The target was an LprI family lysozyme inhibitor from Burkholderia, possibly represented here by a single domain. Its site lay on a helical surface of mixed hydrophobic and charged character.

Target sequence: MEAVRRCVLDQQLQQIDSAYRSLARKLRQRNPDAAAQLAKSQTGWAGFAGDTCDYVKTTNPQQMIPSDAWLNCWVDFSRARGRILKKWEAQLTQPN

Starting 80-residue minibinder: DRAERLLRLLRRNRLFSEFLREHPDFLRRLINELESGGEEAAELSEPGFFFRISRIGDFFIIAFTYDGEASIFFLDEPDD

The two are predicted to dock like this:
């Protein structure tokens, strides 16, 4: 169970890092200040997710194994972040 | 030693390695944070630079910003 969750999280983090880099590269070409803001947003998100998932592990509302609760929390945040990064890139490159 | 093993793994990240060449004292600061904390996470932040490590057991999530670029990645400690 834990090993599967670790693998899923590793894959999600690789995907959000790739999505971030793709968006950041395009922003640097168009608006370097926005790219810097995105970099701050990315690590700000990681800090928020970390603090929140530590809270989830501590309170453990579903009474899971604490490491599983922590990993699930990170997976959930990572999937959501990946979706929004891909949405922003699509908006940047799509003719509306 | 655990901190030193972790730092050797972090040096494989290109952005982190570039940062270390420009900031040779950072490793001492990071080691101090890791040794002073019994916490699940450690964070260092200054203008233009951000580092956070979140850990449980033998694995870590790293978030790092340097020179207007960010990276988030997963590290699992080697079994050997």
């Amino acid at each position: 169970m834990e090993a599967v969750r670790r693998c899923v999280l590793d894959q999600q983090l690789q995907q959000i890092d790739s999505a971030y880099r793709s968006l950041a590269r395009k922003l640097r070409q168009r608006n370097p200040d926005a790219a810097a803001q995105l970099a701050k947003s990315q690590t700000g998100w990681a800090g928020f997710a970390g603090d929140t998932c530590d809270y989830v592990k501590t309170t453990n509302p579903q009474q899971m194994i604490p490491s599983d609760a922590w990993l699930n929390c990170w997976v959930d945040f990572s999937r959501a972040r990946g979706r929004i990064l891909k949405k922003w890139e699509a908006q940047l490159t799509q003719p509306n | 030693d655990r901190a030193e093993r972790l730092l050797r793994l972090l040096r494989r990240n290109r952005l982190f390695s570039e940062f270390l060449r420009e900031h040779p004292d950072f490793l001492r600061r990071l080691i101090n944070e890791l040794e002073s904390g019994g916490e699940e996470a450690a964070e260092l932040s200054e203008p233009g630079f951000f580092f956070r490590i979140s850990r449980i057991g033998d694995f870590f999530i790293i978030a790092f910003t340097y020179d207007g670029e960010a990276s988030i990645f997963f590290l699992d400690e080697p079994d050997d």

The starting binder met this site through its second, third and fourth strands. Each mutant was made from, and compared with, the best design so far, termed the reference. All structures and binding outcomes below were computed, and none was measured experimentally.

## Mutant 1: positions 59 and 74

With p.Phe59Asn/p.Phe74Leu, computed binding was essentially unchanged, and the starting design remained the reference. In strand 3, Asn59 traded packing against target Arg6 and Leu71 for hydrogen bonds to target Glu2 and Arg6. In strand 4, Leu74 kept target Asp10 but exchanged Leu13 for Arg6. Polar gains may have offset the lost aromatic packing.

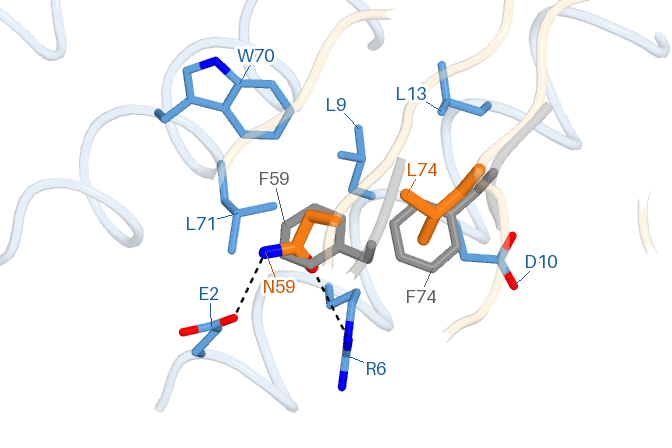
The p.Phe59Asn/p.Phe74Leu mutations near target Glu2, Arg6, Asp10 and Leu13, with old side chains gray, new ones orange and target residues blue. The close-ups each come from a single predicted structure, whose polar contacts are dashed; the description keeps to bonds found in a majority of the models.

## Mutant 2: positions 72 and 74

After p.Ile72Ser/p.Phe74Glu, the modelled interface deteriorated sharply, and no reliable binding mode emerged. Ile72 had rested against target Gln42, Trp45 and Ala46, and Phe74 against target Asp10 and Leu13. The mutations probably stripped strand 4 of essential hydrophobic surface while bringing a negative charge near target Asp10.

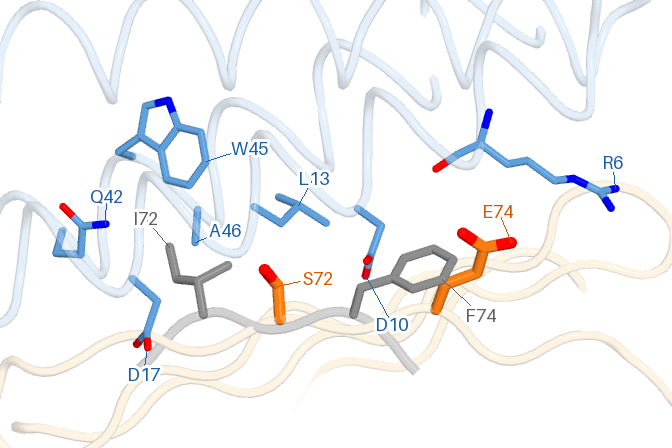
The p.Ile72Ser/p.Phe74Glu mutations with target Asp10, Leu13, Gln42 and Trp45.

## Mutant 3: position 56

The p.Ile56Ala mutant came out ahead in the prediction and became the reference. Ile56, in strand 2, had touched target Lys57, Ser67 and Trp70, whereas alanine retained only Trp70. Binder Glu39 gained a salt bridge with target Lys57, suggesting that the smaller side chain left the lysine more accessible.

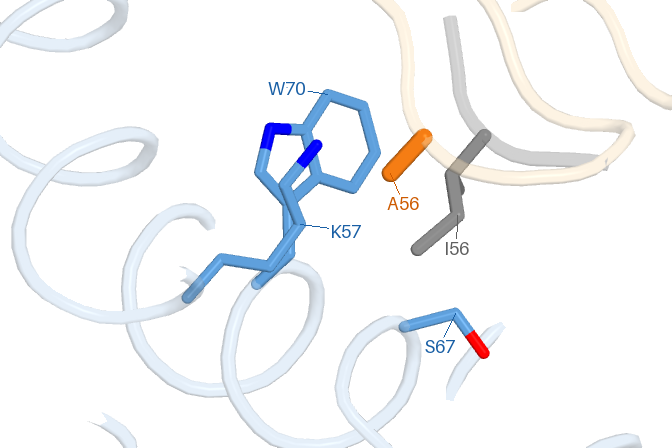
The p.Ile56Ala mutation beside target Lys57, Ser67 and Trp70.

## Mutant 4: positions 70 and 72

The predicted effect of p.Ala70Leu/p.Ile72Lys was strongly negative, leaving the binder without a dependable placement. Ala70 had sat against target Tyr20, Ala39 and Gln42, and Ile72 against target Gln42 and Trp45. Crowding by leucine, burial of the lysine charge, or both could have been responsible.

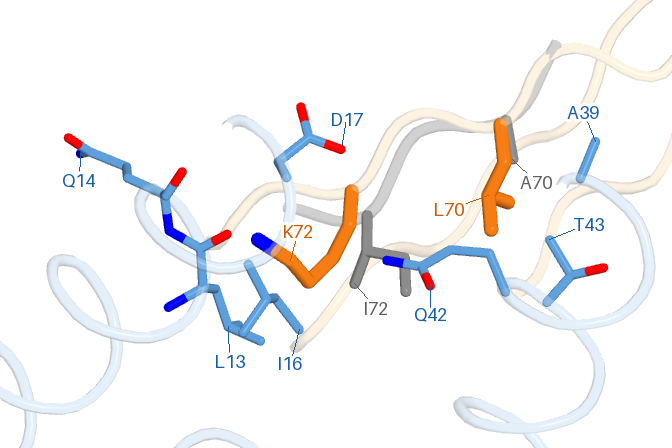
The p.Ala70Leu/p.Ile72Lys mutant laid onto the earlier design's pose, with target Leu13, Asp17, Ala39 and Gln42.

## Mutant 5: position 71

Computed binding went down with p.Ser71Arg. This strand 4 serine had hydrogen-bonded to target Asp17 and Arg21. Arginine lost those bonds and lay against target Arg21, where repulsion between positive charges was a likely cost.

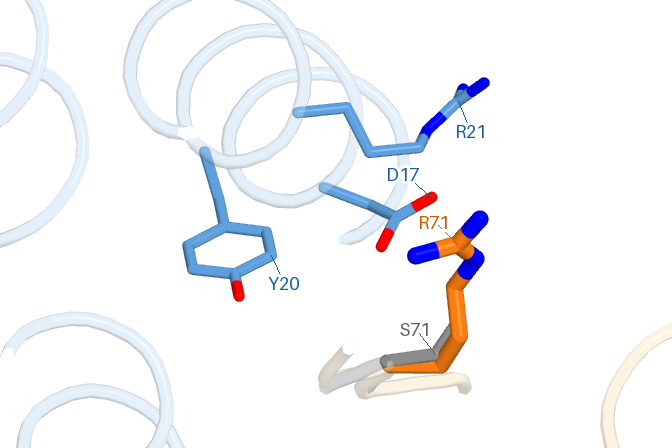
The p.Ser71Arg mutation near target Asp17, Tyr20 and Arg21.

## Mutant 6: positions 61 and 78

The p.Ile61Val/p.Pro78Asn pair was predicted to improve binding and was carried forward. Valine preserved the packing of isoleucine against target Leu13, Trp70 and Trp74, while loop position 78 made no lasting contact in either form. Binder Arg55 gained a backbone hydrogen bond with target Lys57, but contacts at the mutated positions did not explain the improvement.

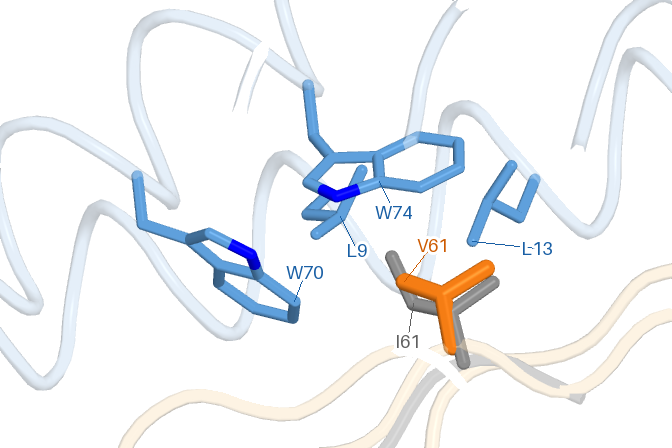
The p.Ile61Val mutation among target Leu13, Trp70 and Trp74.

## Mutant 7: positions 50 and 59

With p.Phe50Thr/p.Phe59Leu, the modelled interface improved, giving a new reference. Thr50, in strand 2, gave up the phenylalanine's contact with target Thr43. Leu59 kept target Arg6, Trp70 and Leu71 but released Glu2 and Ser67. Hydrogen bonds appeared from binder Ser54 to target Trp70 and Trp74, and from the binder Ala41 backbone to target Asp54, although binder Arg52 lost its salt bridge with target Asp51. Smaller side chains may have let the binder settle differently, but neither mutation was tested alone.

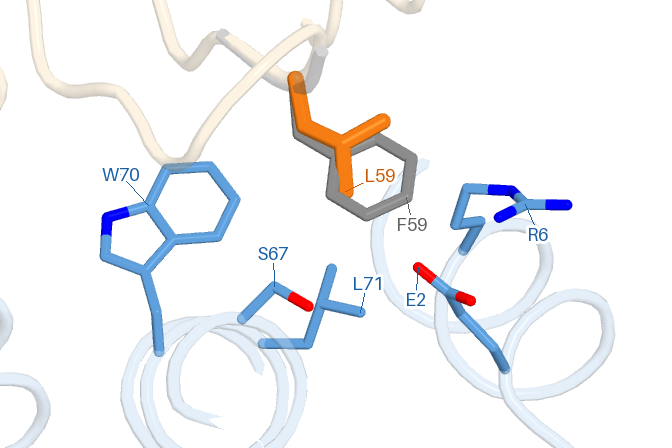
The p.Phe59Leu mutation beside target Arg6, Trp70 and Leu71.

## Mutant 8: positions 41 and 69

The p.Ala41Lys/p.Glu69Tyr mutant fell far behind in the prediction. Loop residue Ala41 had packed against target Gly50 and bonded to target Asp54, whereas lysine held no stable contact. Binder Glu39 also lost its hold on target Lys57. Tyr69, replacing a peripheral glutamate in strand 4, reached target Arg28, but this apparently could not compensate for the disengaged loop.

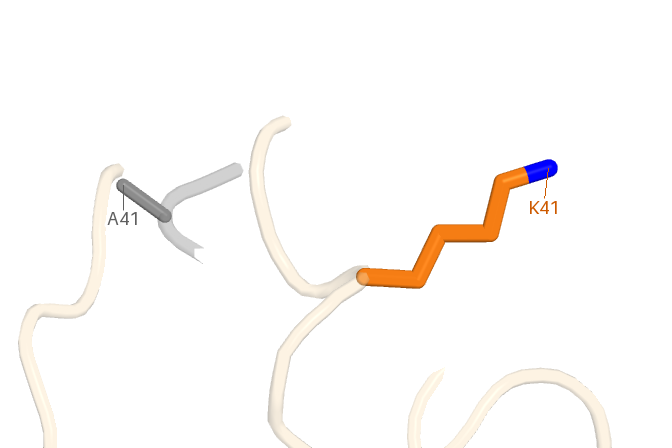
The p.Ala41Lys mutation, with the old binder laid onto the new pose and no target residue near enough to be drawn.

## Mutant 9: positions 54 and 65

Together, p.Ser54Asp/p.Thr65Leu were predicted to impair binding. The new aspartate touched target Gly50 and Trp74 but lacked the serine's hydrogen bonds to target Trp70 and Trp74. Its charge may also have been unwelcome near target Asp51 and Asp54. In strand 3, Leu65 kept target Ala39 but lost Thr43.

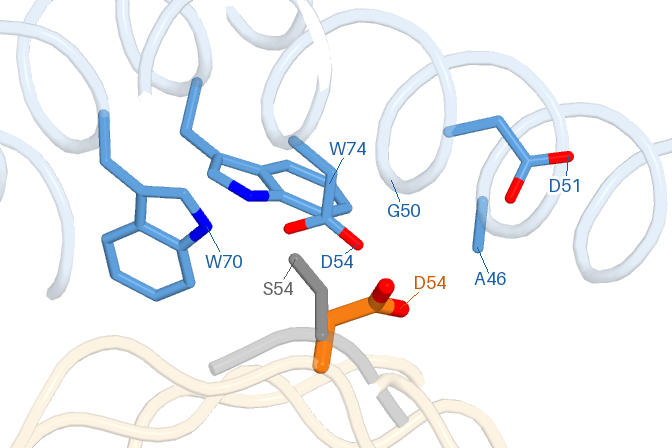
The p.Ser54Asp mutation near target Gly50, Asp54, Trp70 and Trp74.

## Mutant 10: positions 65 and 71

For p.Thr65Leu/p.Ser71Arg, the predicted effect was negative. Leu65 this time retained the threonine's contacts with target Ala39 and Thr43, while Arg71 exchanged the hydrogen bond to target Asp17 for proximity to target Arg21. Given mutant 5, the arginine could have sufficed to cause the decline.

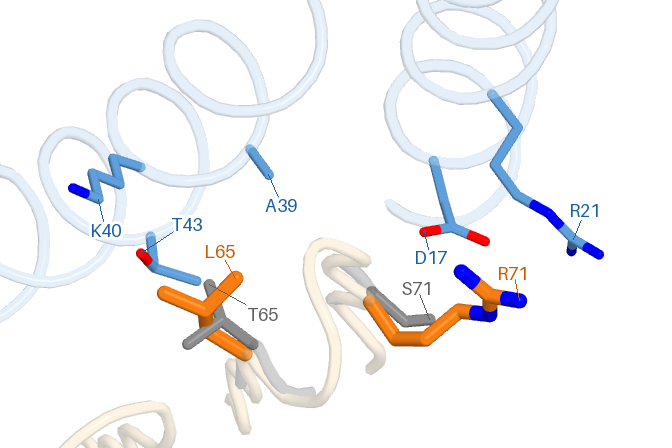
The p.Thr65Leu/p.Ser71Arg mutations with target Asp17, Arg21, Ala39 and Thr43.

## Mutant 11: positions 39 and 55

Computed binding went down steeply with p.Glu39Asp/p.Arg55Leu. Leu55 preserved the backbone hydrogen bond to target Lys57, but Asp39 lost both the salt bridge and the backbone bond that glutamate had made with that lysine. Aspartate may have been too short despite its matching charge, although an effect of removing Arg55 could not be excluded.

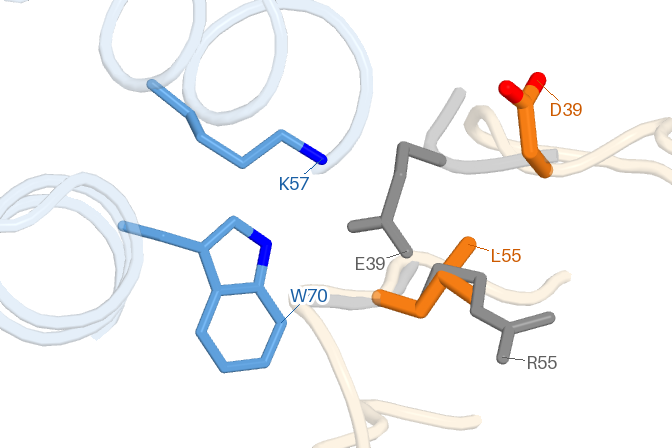
The p.Glu39Asp/p.Arg55Leu mutations near target Lys57 and Trp70.

## Mutant 12: positions 72 and 73

The modelled interface deteriorated with p.Ile72Val/p.Phe73Leu. Valine kept the backbone bond to target Asp17 and contact with target Leu13 and Trp45, but no longer packed against target Ile16 or Asp17. Position 73 only grazed target Leu13 in either form, so poorer filling of the space at position 72 seemed the likelier cause.

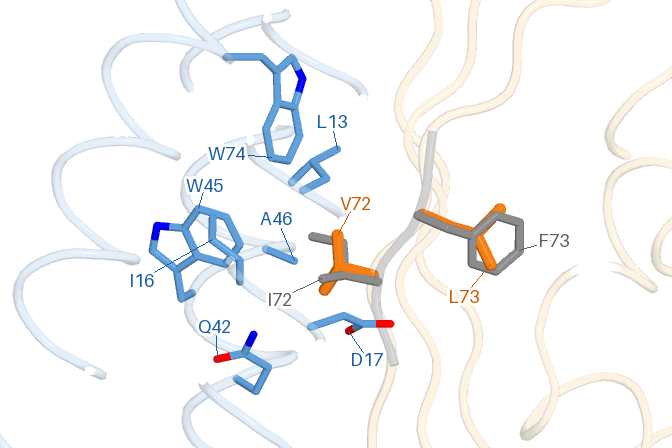
The p.Ile72Val/p.Phe73Leu mutations with target Leu13, Ile16, Asp17 and Trp45.

## Mutant 13: positions 59 and 71

The p.Leu59Asn/p.Ser71Arg combination came out behind in the prediction. Asn59 gained a hydrogen bond to target Glu2 but lost target Leu71, and binder Phe74 lost contact with target Trp70 and Leu71. Arg71 again forfeited the bond to target Asp17 and approached target Arg21, so the asparagine's own contribution was unclear.

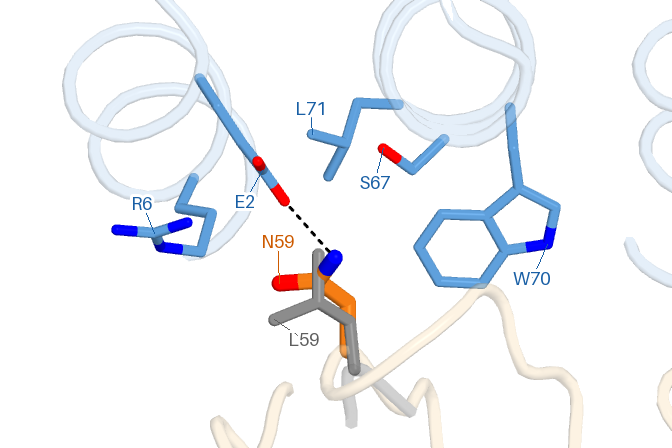
The p.Leu59Asn mutation among target Glu2, Arg6, Trp70 and Leu71.

## Mutant 14: positions 59 and 73

The predicted effect of p.Leu59Asn/p.Phe73Leu was also negative. Asn59 made the same exchange of target Leu71 for Glu2, while position 73 remained marginal. Leucine may have suited this largely hydrophobic patch better, although asparagine had been tolerated in place of phenylalanine in mutant 1, and p.Phe73Leu was never tested alone.

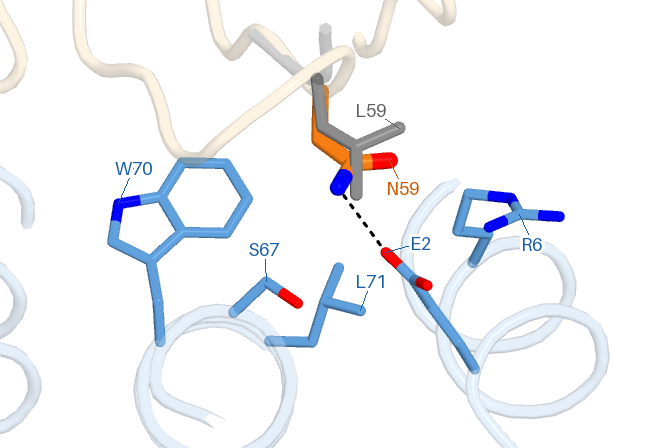
The p.Leu59Asn mutation with target Glu2, Ser67, Trp70 and Leu71.

## Mutant 15: position 71

Introduced alone into the current reference, p.Ser71Arg was again predicted to impair binding. The hydrogen bond to target Asp17 gave way to a like-charge contact with target Arg21, and binder Phe74 lost target Trp70 and Leu71. That same loss in mutant 13 therefore need not have come from the asparagine.

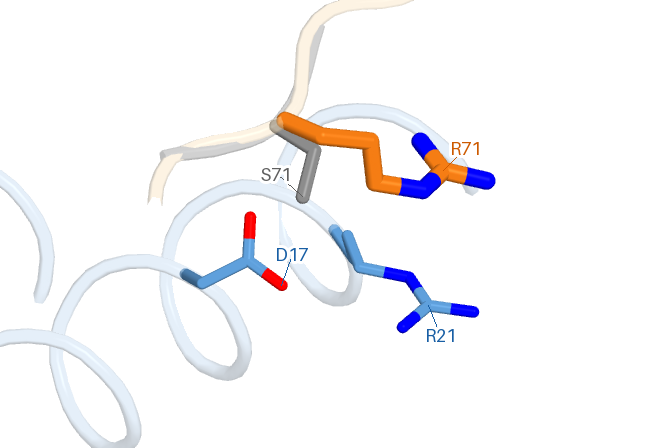
The p.Ser71Arg mutation beside target Asp17 and Arg21.

## Mutant 16: positions 59 and 61

With p.Leu59Asp/p.Val61Trp, computed binding went down drastically, and no credible complex was obtained. Leu59 had packed against target Arg6, Trp70 and Leu71, and Val61 against target Leu13, Trp70 and Trp74. A charge beside this hydrophobic patch, an oversized ring within it, or both probably disrupted the fit.

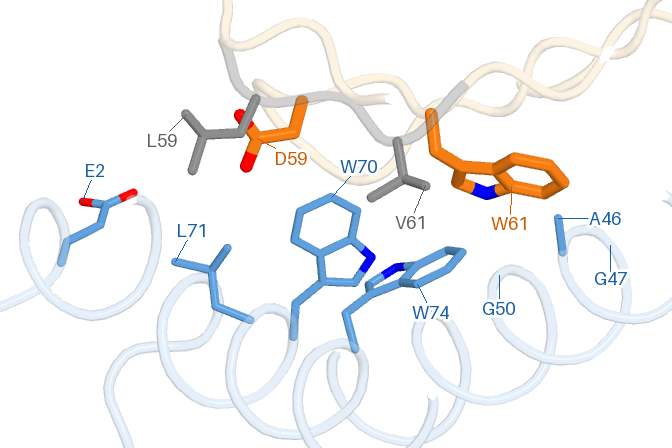
The p.Leu59Asp/p.Val61Trp mutations near target Trp70, Leu71 and Trp74.

## The resulting design and the target's preferences

Mutant 7 was the best design overall, carrying p.Phe50Thr/p.Ile56Ala/p.Phe59Leu/p.Ile61Val/p.Pro78Asn. It came out far ahead of the starting design in the prediction, with a confidently modelled interface.

Final sequence: DRAERLLRLLRRNRLFSEFLREHPDFLRRLINELESGGEEAAELSEPGFTFRISRAGDLFVIAFTYDGEASIFFLDENDD

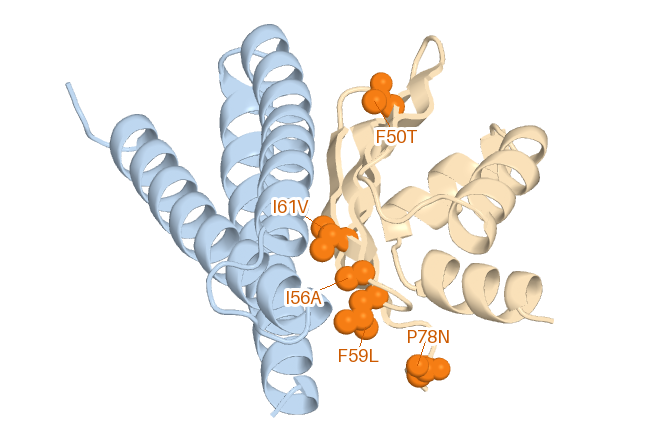
The final complex, with the target pale blue, the binder pale orange and side chains differing from the start shown as orange spheres.

The predictions favored a hydrophobic center of well-fitted side chains. Binder Ala56, Leu59 and Val61 covered target Trp70 and its neighbors, where modest size appeared preferable to bulk. In strand 4, the favored design retained small Ala70 against target Tyr20, Ile72 against target Leu13, Ile16 and Trp45, and hydrophobic Phe74 against target Leu9, Trp70 and Leu71.

Around this center, the predictions favored small, neutral hydrogen-bonding residues: binder Ser54 for the target tryptophans and Ser71 for target Asp17. Binder Glu39 and Ala41 held the loop against target Lys57 and Asp54, and binder Asp76, never varied, paired with target Arg6.

The clearest feature to avoid was arginine at binder position 71, beside target Arg21. On the less certain evidence of paired mutations, the predictions also disfavored charge at binder positions 54, 59, 72 and 74, added bulk at 41, 61 and 70, and shorter side chains at 39 and 72.